# Mutating an antibody Fv against a DUF7660 domain-containing protein

The target, a DUF7660 domain-containing protein from a Chitinophagaceae bacterium: MQFPDTNNINSRESFIEFIELLHADLNQNKEKWENSTLETFLETLAQYAKDIQGYYDYSTPGINADTPSWKVFADMLIGASVYE

The starting heavy (HC) and light (LC) chains, each numbered sequentially: VH: EVQLQESGPSLVKPSQTLSLTCSVTGDSRARNFLSWIRKFPGNKLEYMGYIYLYDSTYYHPSLKSRISITRDTSKNQHYLQLSSVTTEDTATYYCANLIHDYWGEGTLVTVSA VL: DIVLTQSPATLSVTPGDSVSLSCRASQSVDYVFHWYQQKSHESPRLLIKYASELESGIPSRFSGSGSGTDFTLSINSVETEDFGMYFCQQGYENLVTFGGGTKLEIK

In silico complex, binder last:
Amino acid sequence: MQFPDTNNINSRESFIEFIELLHADLNQNKEKWENSTLETFLETLAQYAKDIQGYYDYSTPGINADTPSWKVFADMLIGASVYE
Amino acid sequence: EVQLQESGPSLVKPSQTLSLTCSVTGDSRARNFLSWIRKFPGNKLEYMGYIYLYDSTYYHPSLKSRISITRDTSKNQHYLQLSSVTTEDTATYYCANLIHDYWGEGTLVTVSA
Amino acid sequence: DIVLTQSPATLSVTPGDSVSLSCRASQSVDYVFHWYQQKSHESPRLLIKYASELESGIPSRFSGSGSGTDFTLSINSVETEDFGMYFCQQGYENLVTFGGGTKLEIK
Repeated sequence: MQFPDTNNINSRESFIEFIELLHADLNQNKEKWENSTLETFLETLAQYAKDIQGYYDYSTPGINADTPSWKVFADMLIGASVYE
Repeated sequence: EVQLQESGPSLVKPSQTLSLTCSVTGDSRARNFLSWIRKFPGNKLEYMGYIYLYDSTYYHPSLKSRISITRDTSKNQHYLQLSSVTTEDTATYYCANLIHDYWGEGTLVTVSA
Repeated sequence: DIVLTQSPATLSVTPGDSVSLSCRASQSVDYVFHWYQQKSHESPRLLIKYASELESGIPSRFSGSGSGTDFTLSINSVETEDFGMYFCQQGYENLVTFGGGTKLEIK
């Protein structure tokens, strides 16, 4: 699975669509998810959320993870599926 | 405790491909994001590129035609390949996770006829 | 490419002296600006992130300041363990570059 592009996730509507796509991906590609249970997913979500600013600094300078946005939330959820 | 260790040949001939391995042990977070950096004689550092989640890569534009960064998550290993080397590629090569400030010990690669 | 010019290239001091190391960027850089130390036979380590934020575990005698094009690393009362190379790094526009380094050596 390629790393999803979240640049257009900027509203509640686009975030809902993103969550639907993420759910479908879990159903279709569960074996590719490192964190495919609720327990491991939530644990890793917290870990990735701690680290995500470092990634933005290298990949997308100017994004501040302490400023909440639909994009940042979506990025955290995607990372939680495979981080670790 | 995270340990990163570079390995590979210390001497490479011009026009060959330099191939290095970075082995990651300990906390697995280091394997999620790994950069290659080299230090030239004279202490100049050059950022070469990274590999991140879903094998997303970035390469410094000056190296883009010659560099490949890959990984094998089942072995906890990352690989650097730099093709068509010249004596100007002589350097100490580091693998690092710059987000968590983990660095390997570095390995000197000399390119010489 | 953003060029980082560090000065002086070499700084010879006696332990106990206070010093400042300069890093100047060829154009204004964003907040992704860091300072590293590399001692002889060791790997680099992060000292200061985001120009002025002291990394955990780094002695408080180190500090950083500056913005835009002019940045300074200060060491208050240099200790013998501080001798080595110091590098600045910036990451503006996803293009990471390092300065040429300042060697801090004993007088």

All structures and outcomes here are computed predictions, and none was confirmed by experiment.

## HC serine 28 to glycine, LC tyrosine 50 to serine, LC glutamate 93 to aspartate

HC Ser28 hydrogen-bonded to target Glu84, LC Tyr50 lay against and hydrogen-bonded to target Asp57, and LC Glu93 grazed target Pro61. Predicted binding under these swaps was essentially preserved, and the start remained the running best.

Both hydrogen bonds disappeared, and LC Asp93 only brushed the target. New contacts elsewhere, including HC Leu53 with target Gly79, may have compensated.

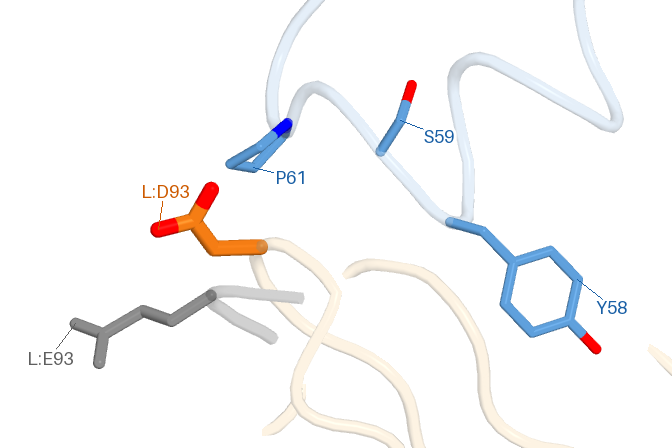
LC glutamate 93 to aspartate near target Tyr58, Ser59 and Pro61, with the old side chain gray, the new orange and target residues blue. Only one of the repeated predictions is pictured each time, with dashes for its possible hydrogen bonds; some don't hold up in repeat predictions, and the text doesn't count them.

## HC leucine 98 to alanine, LC tyrosine 31 to threonine

HC Leu98 rested against target Tyr58, and LC Tyr31 hydrogen-bonded to target Asp57. This pair produced far weaker predicted binding and was discarded.

The mutant could not be placed reliably on the target. Either shortened side chain may have left a gap.

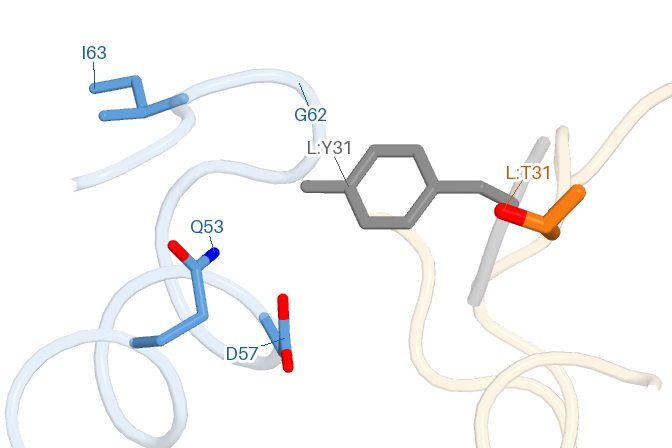
LC tyrosine 31 to threonine near target Gln53, Asp57, Gly62 and Ile63.

## HC leucine 53 to phenylalanine, LC glycine 91 to asparagine

HC Leu53 touched target Tyr48, Val82 and Tyr83, while LC Gly91 skimmed target Asp57 and Pro61. With these swaps, binding would probably be greatly improved, and the mutant became the running best.

HC Phe53 kept leucine's partners and added target Tyr55 and Gly79. LC Asn91 hydrogen-bonded to the target's Asp57 backbone and met its Tyr58. The broader ring plausibly filled a hydrophobic patch better while the amide added a polar anchor, though their contributions cannot be separated.

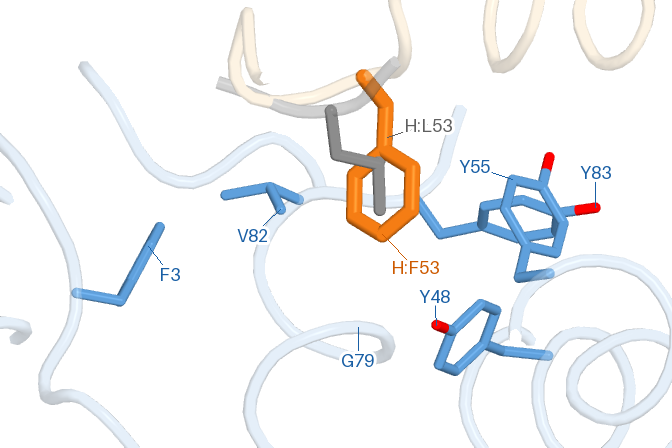
HC leucine 53 to phenylalanine among target Phe3, Tyr48, Tyr55, Gly79, Val82 and Tyr83.

## HC asparagine 32 to glycine, LC alanine 51 to isoleucine

HC Asn32 touched target Tyr55, Tyr83 and Glu84, hydrogen-bonding to the Glu84 backbone. LC Ala51 had no lasting contact. Predicted binding was severely impaired, so the pair was dropped.

Neither new residue engaged the target, and HC Phe53 lost target Tyr55. Removing the asparagine's hold on the target's C-terminus is the likelier cause, although the isoleucine may have contributed.

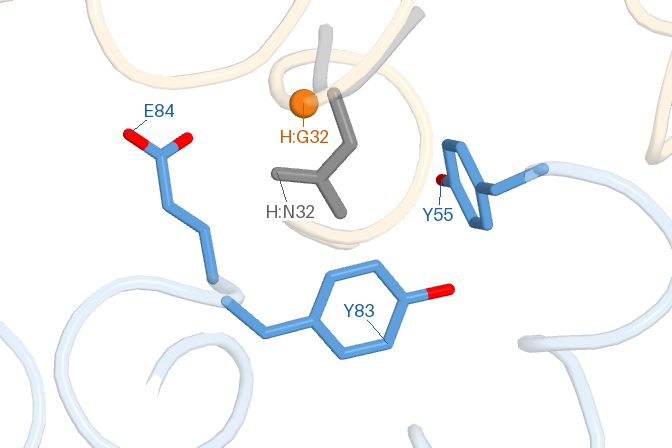
HC asparagine 32 to glycine near target Tyr55, Tyr83 and Glu84.

## HC phenylalanine 33 to histidine, HC tyrosine 50 to isoleucine, LC valine 32 to methionine

HC Phe33 spanned target Tyr55 and Tyr58, HC Tyr50 also met target Tyr58, and LC Val32 touched target Asp57. The modelled result was much weaker binding, and the running best stood.

LC Met32 still touched target Asp57, but HC His33 lost target Tyr58 and HC Ile50 scarcely reached it. Stripping two aromatic neighbours from that tyrosine probably hurt.

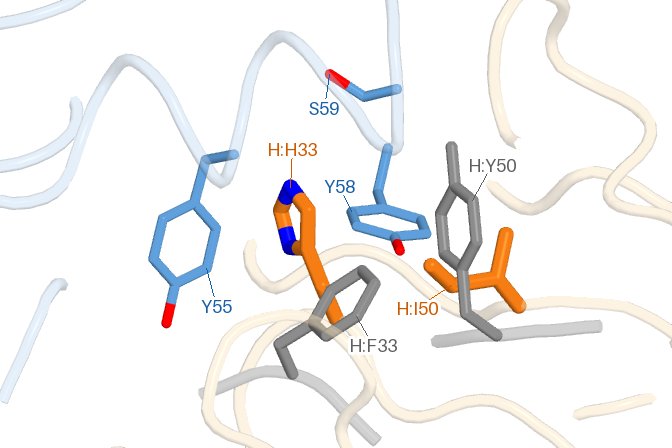
HC phenylalanine 33 to histidine and HC tyrosine 50 to isoleucine near target Tyr55, Tyr58 and Ser59.

## HC phenylalanine 53 to glycine, HC histidine 100 to arginine, LC tyrosine 31 to arginine

HC Phe53 filled the patch around target Tyr48, HC His100 touched target Asp51, and LC Tyr31 now had no regular partner. These swaps would be expected to compromise binding badly, and were not kept.

HC Arg100 and LC Arg31 formed salt bridges with target Asp51 and Asp57, respectively, but HC Gly53 lost all the ring's contacts. Salt bridges compete with water and apparently could not replace that hydrophobic packing.

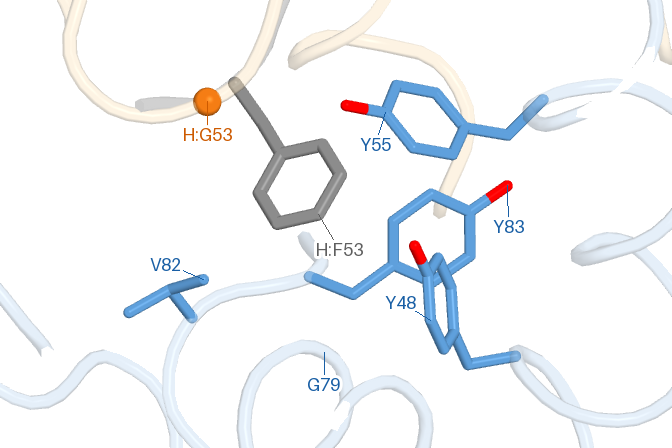
HC phenylalanine 53 to glycine among target Tyr48, Tyr55, Gly79, Val82 and Tyr83.

## HC phenylalanine 33 to glutamate, HC tyrosine 50 to phenylalanine, HC leucine 98 to aspartate

All three original residues bordered target Tyr58, and HC Phe33 also met target Tyr55. Computed binding was heavily impaired, and the mutant was set aside.

No trustworthy pose emerged. Two carboxylates would probably be costly to bury against aromatic rings, especially near the target's acidic Asp57.

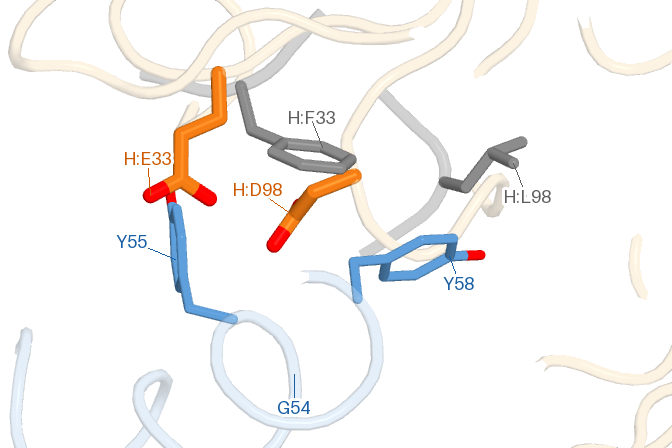
HC leucine 98 to aspartate and HC phenylalanine 33 to glutamate, laid onto the earlier pose beside target Gly54, Tyr55 and Tyr58.

## HC tyrosine 52 to serine, LC tyrosine 31 to lysine, LC asparagine 91 to tyrosine

HC Tyr52 leaned on target Tyr55, LC Tyr31 lacked a regular partner, and LC Asn91 held the target's Asp57 backbone and Tyr58. This combination gave far weaker predicted binding and was rejected.

HC Ser52 lost contact, and LC Lys31 merely grazed target Gln53. LC Tyr91 touched both of asparagine's partners but hydrogen-bonded to target Tyr58 instead of the backbone, while LC Gln89 lost its own bond to that tyrosine. The bulky ring may have upset this polar network.

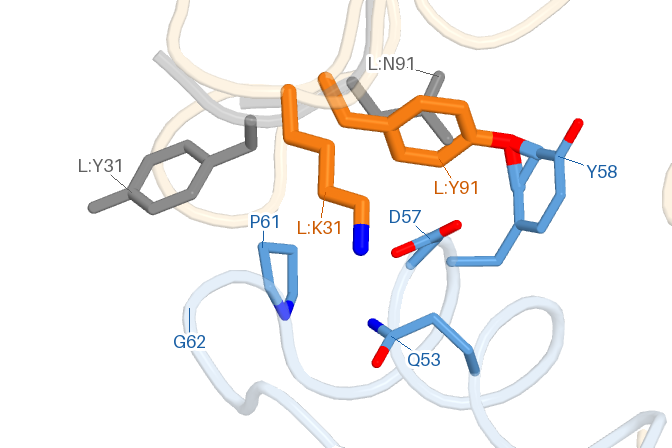
LC asparagine 91 to tyrosine and LC tyrosine 31 to lysine near target Gln53, Asp57, Tyr58, Pro61 and Gly62.

## LC aspartate 30 to glutamate, LC valine 32 to leucine

LC Asp30 made no persistent contact, and LC Val32 sat against target Asp57. Binding would probably be compromised by these swaps, so neither was retained.

LC Glu30 found no partner and LC Leu32 kept valine's, but HC Tyr50 lost target Tyr58. The longer leucine may have nudged the target away.

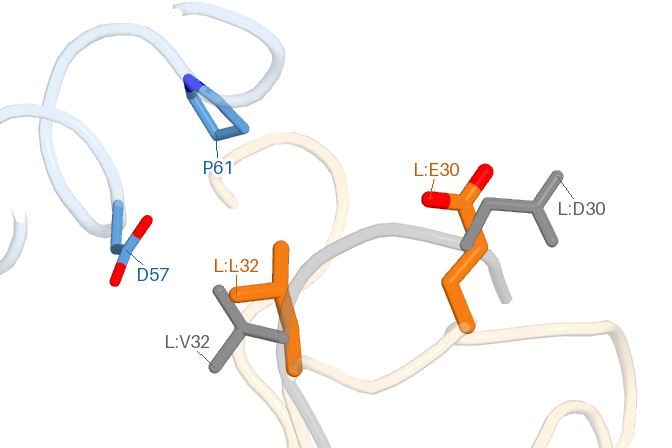
LC valine 32 to leucine and LC aspartate 30 to glutamate near target Asp57 and Pro61.

## HC phenylalanine 33 to leucine, HC tyrosine 50 to phenylalanine

Both original rings touched target Tyr58, with HC Phe33 also reaching target Tyr55. Predicted binding was impaired, leaving the running best unchanged.

The replacements kept those partners, yet LC Gln89 and LC Val96 lost target Tyr58, and HC Phe53 lost target Gly79. Even conservative swaps here seemed to disturb the surrounding fit.

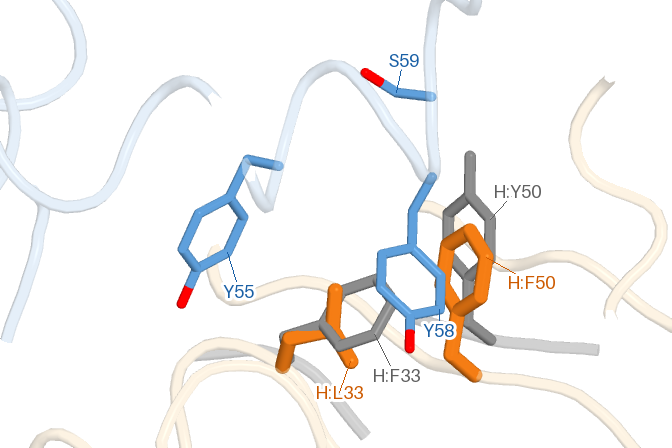
HC phenylalanine 33 to leucine and HC tyrosine 50 to phenylalanine beside target Tyr55, Tyr58 and Ser59.

## HC tyrosine 50 to arginine, LC tyrosine 50 to arginine

HC Tyr50 lay against target Tyr58, and LC Tyr50 touched and hydrogen-bonded to target Asp57. The two arginines produced weaker modelled binding and were not adopted.

HC Arg50 traded ring packing for a hydrogen bond to the target's Tyr58 backbone. LC Arg50 touched target Gln53 and formed a salt bridge with target Asp57. The lost packing may have outweighed these polar gains.

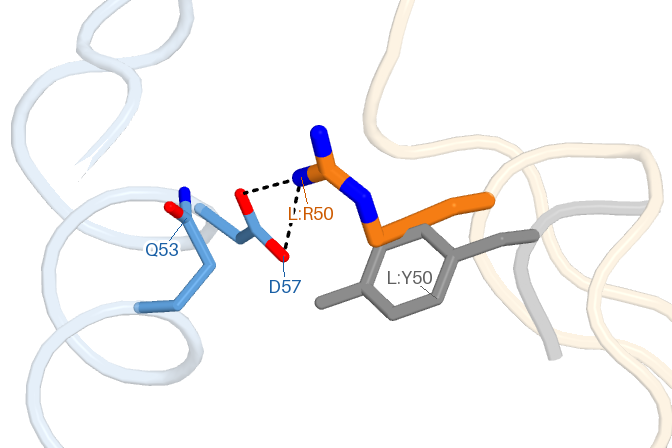
LC tyrosine 50 to arginine near target Gln53 and Asp57.

## HC serine 28 to arginine, HC phenylalanine 33 to isoleucine

HC Ser28 touched target Glu84 and hydrogen-bonded to its backbone, while HC Phe33 spanned target Tyr55 and Tyr58. Binding would likely be severely compromised, and the mutant was discarded.

HC Arg28 formed salt bridges with target Glu34 and Glu84. HC Ile33 still reached both tyrosines, but LC Gln89 again lost its bond to target Tyr58. A branched side chain may support that tyrosine less well than a flat ring.

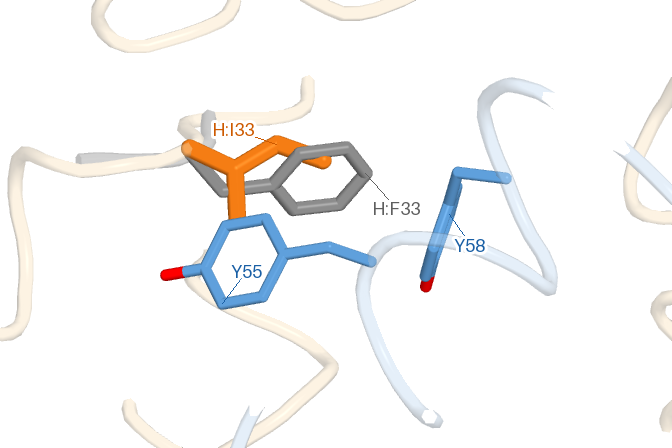
HC phenylalanine 33 to isoleucine beside target Tyr55 and Tyr58.

## HC phenylalanine 53 to leucine, LC valine 32 to leucine

HC Phe53 contacted target Tyr48, Tyr55, Gly79, Val82 and Tyr83, and LC Val32 touched target Asp57. Computed binding was impaired, and both swaps were dropped.

HC Leu53 reached only target Tyr48 and Val82, suggesting it underfilled the patch. However, LC Leu32, still against target Asp57, had already appeared in a losing mutant and could also be responsible.

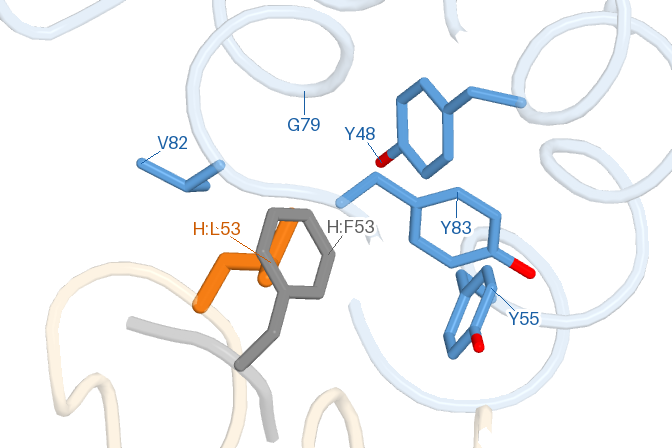
HC phenylalanine 53 to leucine among target Tyr48, Tyr55, Gly79, Val82 and Tyr83.

## LC tyrosine 31 to leucine, LC tyrosine 50 to phenylalanine

LC Tyr31 had no consistent partner, whereas LC Tyr50 rested on and hydrogen-bonded to target Asp57. The prediction was far weaker binding, so the running best stayed.

The mutant's placement was too uncertain to read contacts. Phenylalanine lacks the hydroxyl for that bond, but serine had lost it too without evident cost. Suspicion therefore also falls on replacing LC Tyr31, a feature of several heavily losing mutants.

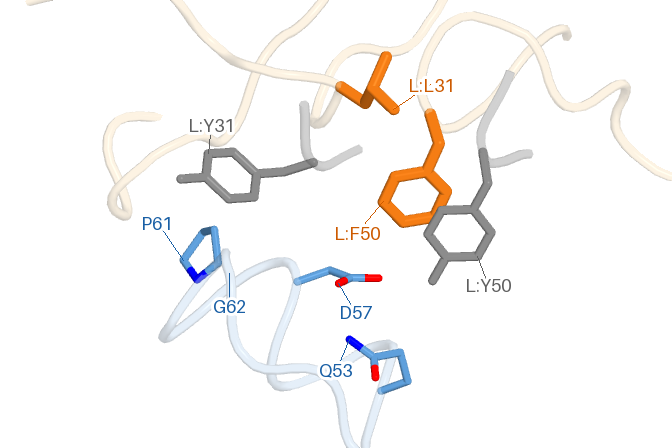
LC tyrosine 50 to phenylalanine and LC tyrosine 31 to leucine near target Gln53, Asp57, Pro61 and Gly62.

## HC tyrosine 54 to leucine, LC tyrosine 92 to glycine

Neither tyrosine held a stable target contact in the running best. With both swapped, binding would probably be improved, and this mutant became the running best.

HC Leu54 settled against target Ile78, while LC Gly92 stayed out of contact. A compact aliphatic group may suit that hydrophobic spot, though an indirect effect of the glycine is possible.

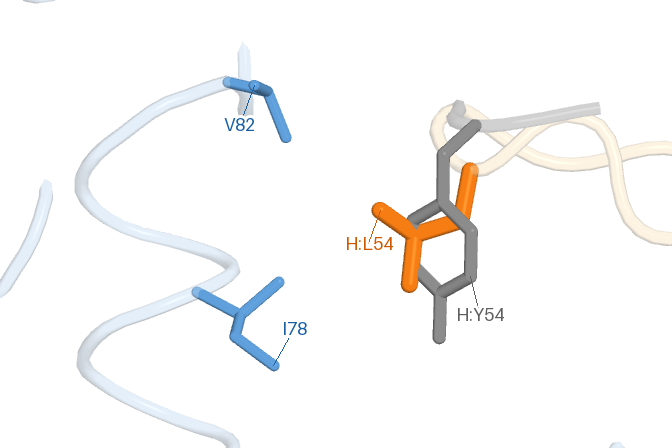
HC tyrosine 54 to leucine near target Ile78 and Val82.

## HC tyrosine 50 to phenylalanine, HC leucine 98 to phenylalanine

Both residues touched target Tyr58, and HC Tyr50 now also hydrogen-bonded to its backbone. Predicted binding was impaired, and the pair was not kept.

Both phenylalanines still met target Tyr58, but the hydrogen bond vanished, and HC Phe33 and HC Phe53 lost target Tyr55. The missing hydroxyl or crowding at HC 98 could be responsible.

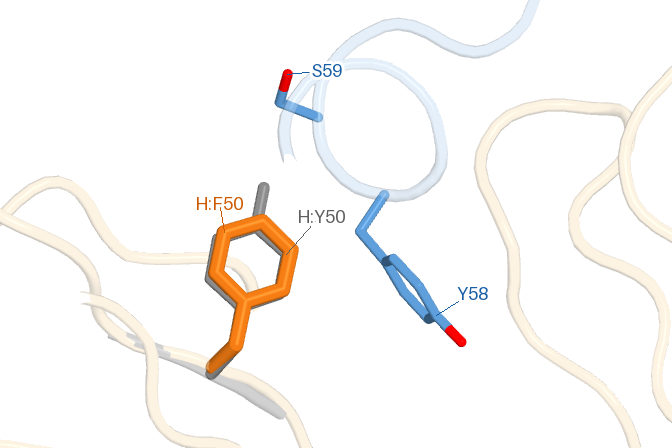
HC tyrosine 50 to phenylalanine beside target Tyr58 and Ser59.

## HC leucine 34 to isoleucine, HC tyrosine 52 to asparagine, LC valine 29 to asparagine

Of these, only HC Tyr52 consistently touched the target, at Tyr55. The swaps produced tighter predicted binding, and the mutant became the running best.

None of the new residues held the target, so contacts do not explain the gain. The result does suggest that the HC Tyr52 ring was dispensable.

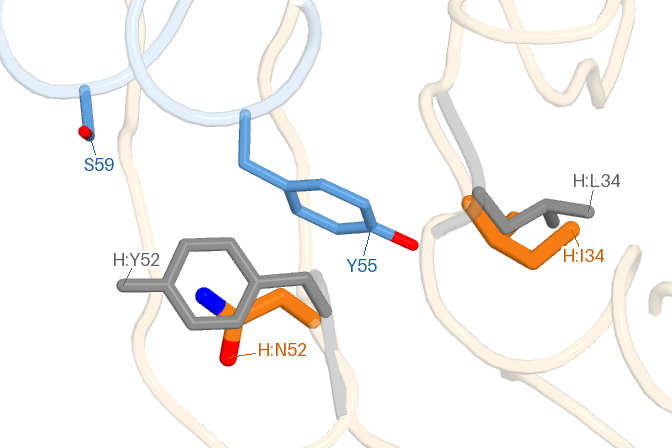
HC tyrosine 52 to asparagine and HC leucine 34 to isoleucine near target Tyr55 and Ser59.

## The resulting design

That last mutant was the best overall: VH: EVQLQESGPSLVKPSQTLSLTCSVTGDSRARNFISWIRKFPGNKLEYMGYINFLDSTYYHPSLKSRISITRDTSKNQHYLQLSSVTTEDTATYYCANLIHDYWGEGTLVTVSA VL: DIVLTQSPATLSVTPGDSVSLSCRASQSNDYVFHWYQQKSHESPRLLIKYASELESGIPSRFSGSGSGTDFTLSINSVETEDFGMYFCQQNGENLVTFGGGTKLEIK

It carried HC Ile34, Asn52, Phe53 and Leu54 with LC Asn29, Asn91 and Gly92. Its interface was confidently modelled, and its predicted binding far exceeded the start's.

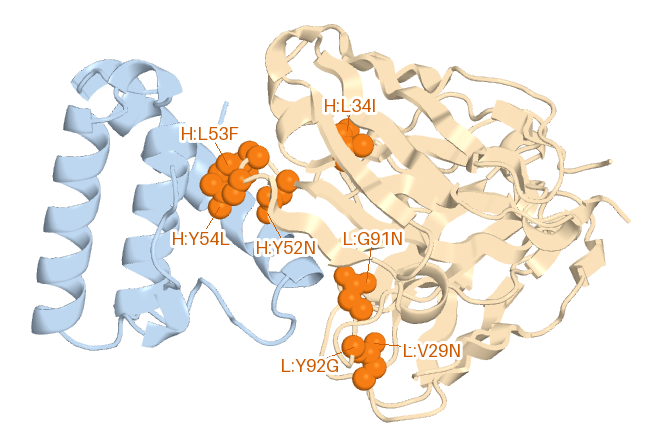
The final complex, with the target pale blue, the binder pale orange and side chains differing from the start as orange spheres.

## What this target wants from a binder

The predictions favor a close-fitting, largely hydrophobic enclosure for target Tyr55 and Tyr58: aromatic HC Phe33 and Tyr50, aliphatic HC Leu98 and Ile99, and a hydrogen bond from LC Gln89. They also favor a broad ring at HC 53 for the patch around target Tyr48 and Val82, with leucine at HC 54 against target Ile78.

Small amides at HC 32 and LC 91 suit the target's backbone at Glu84 and Asp57, respectively. Near target Asp57, the favored designs kept compact LC Val32 and both LC Tyr31 and Tyr50, although serine at LC 50 was tolerated once.

The predictions argue against shrinking, enlarging or charging the residues around target Tyr58, lengthening LC 32, or giving up packing for salt bridges. Because every swap came with others, these preferences remain inferences from combinations.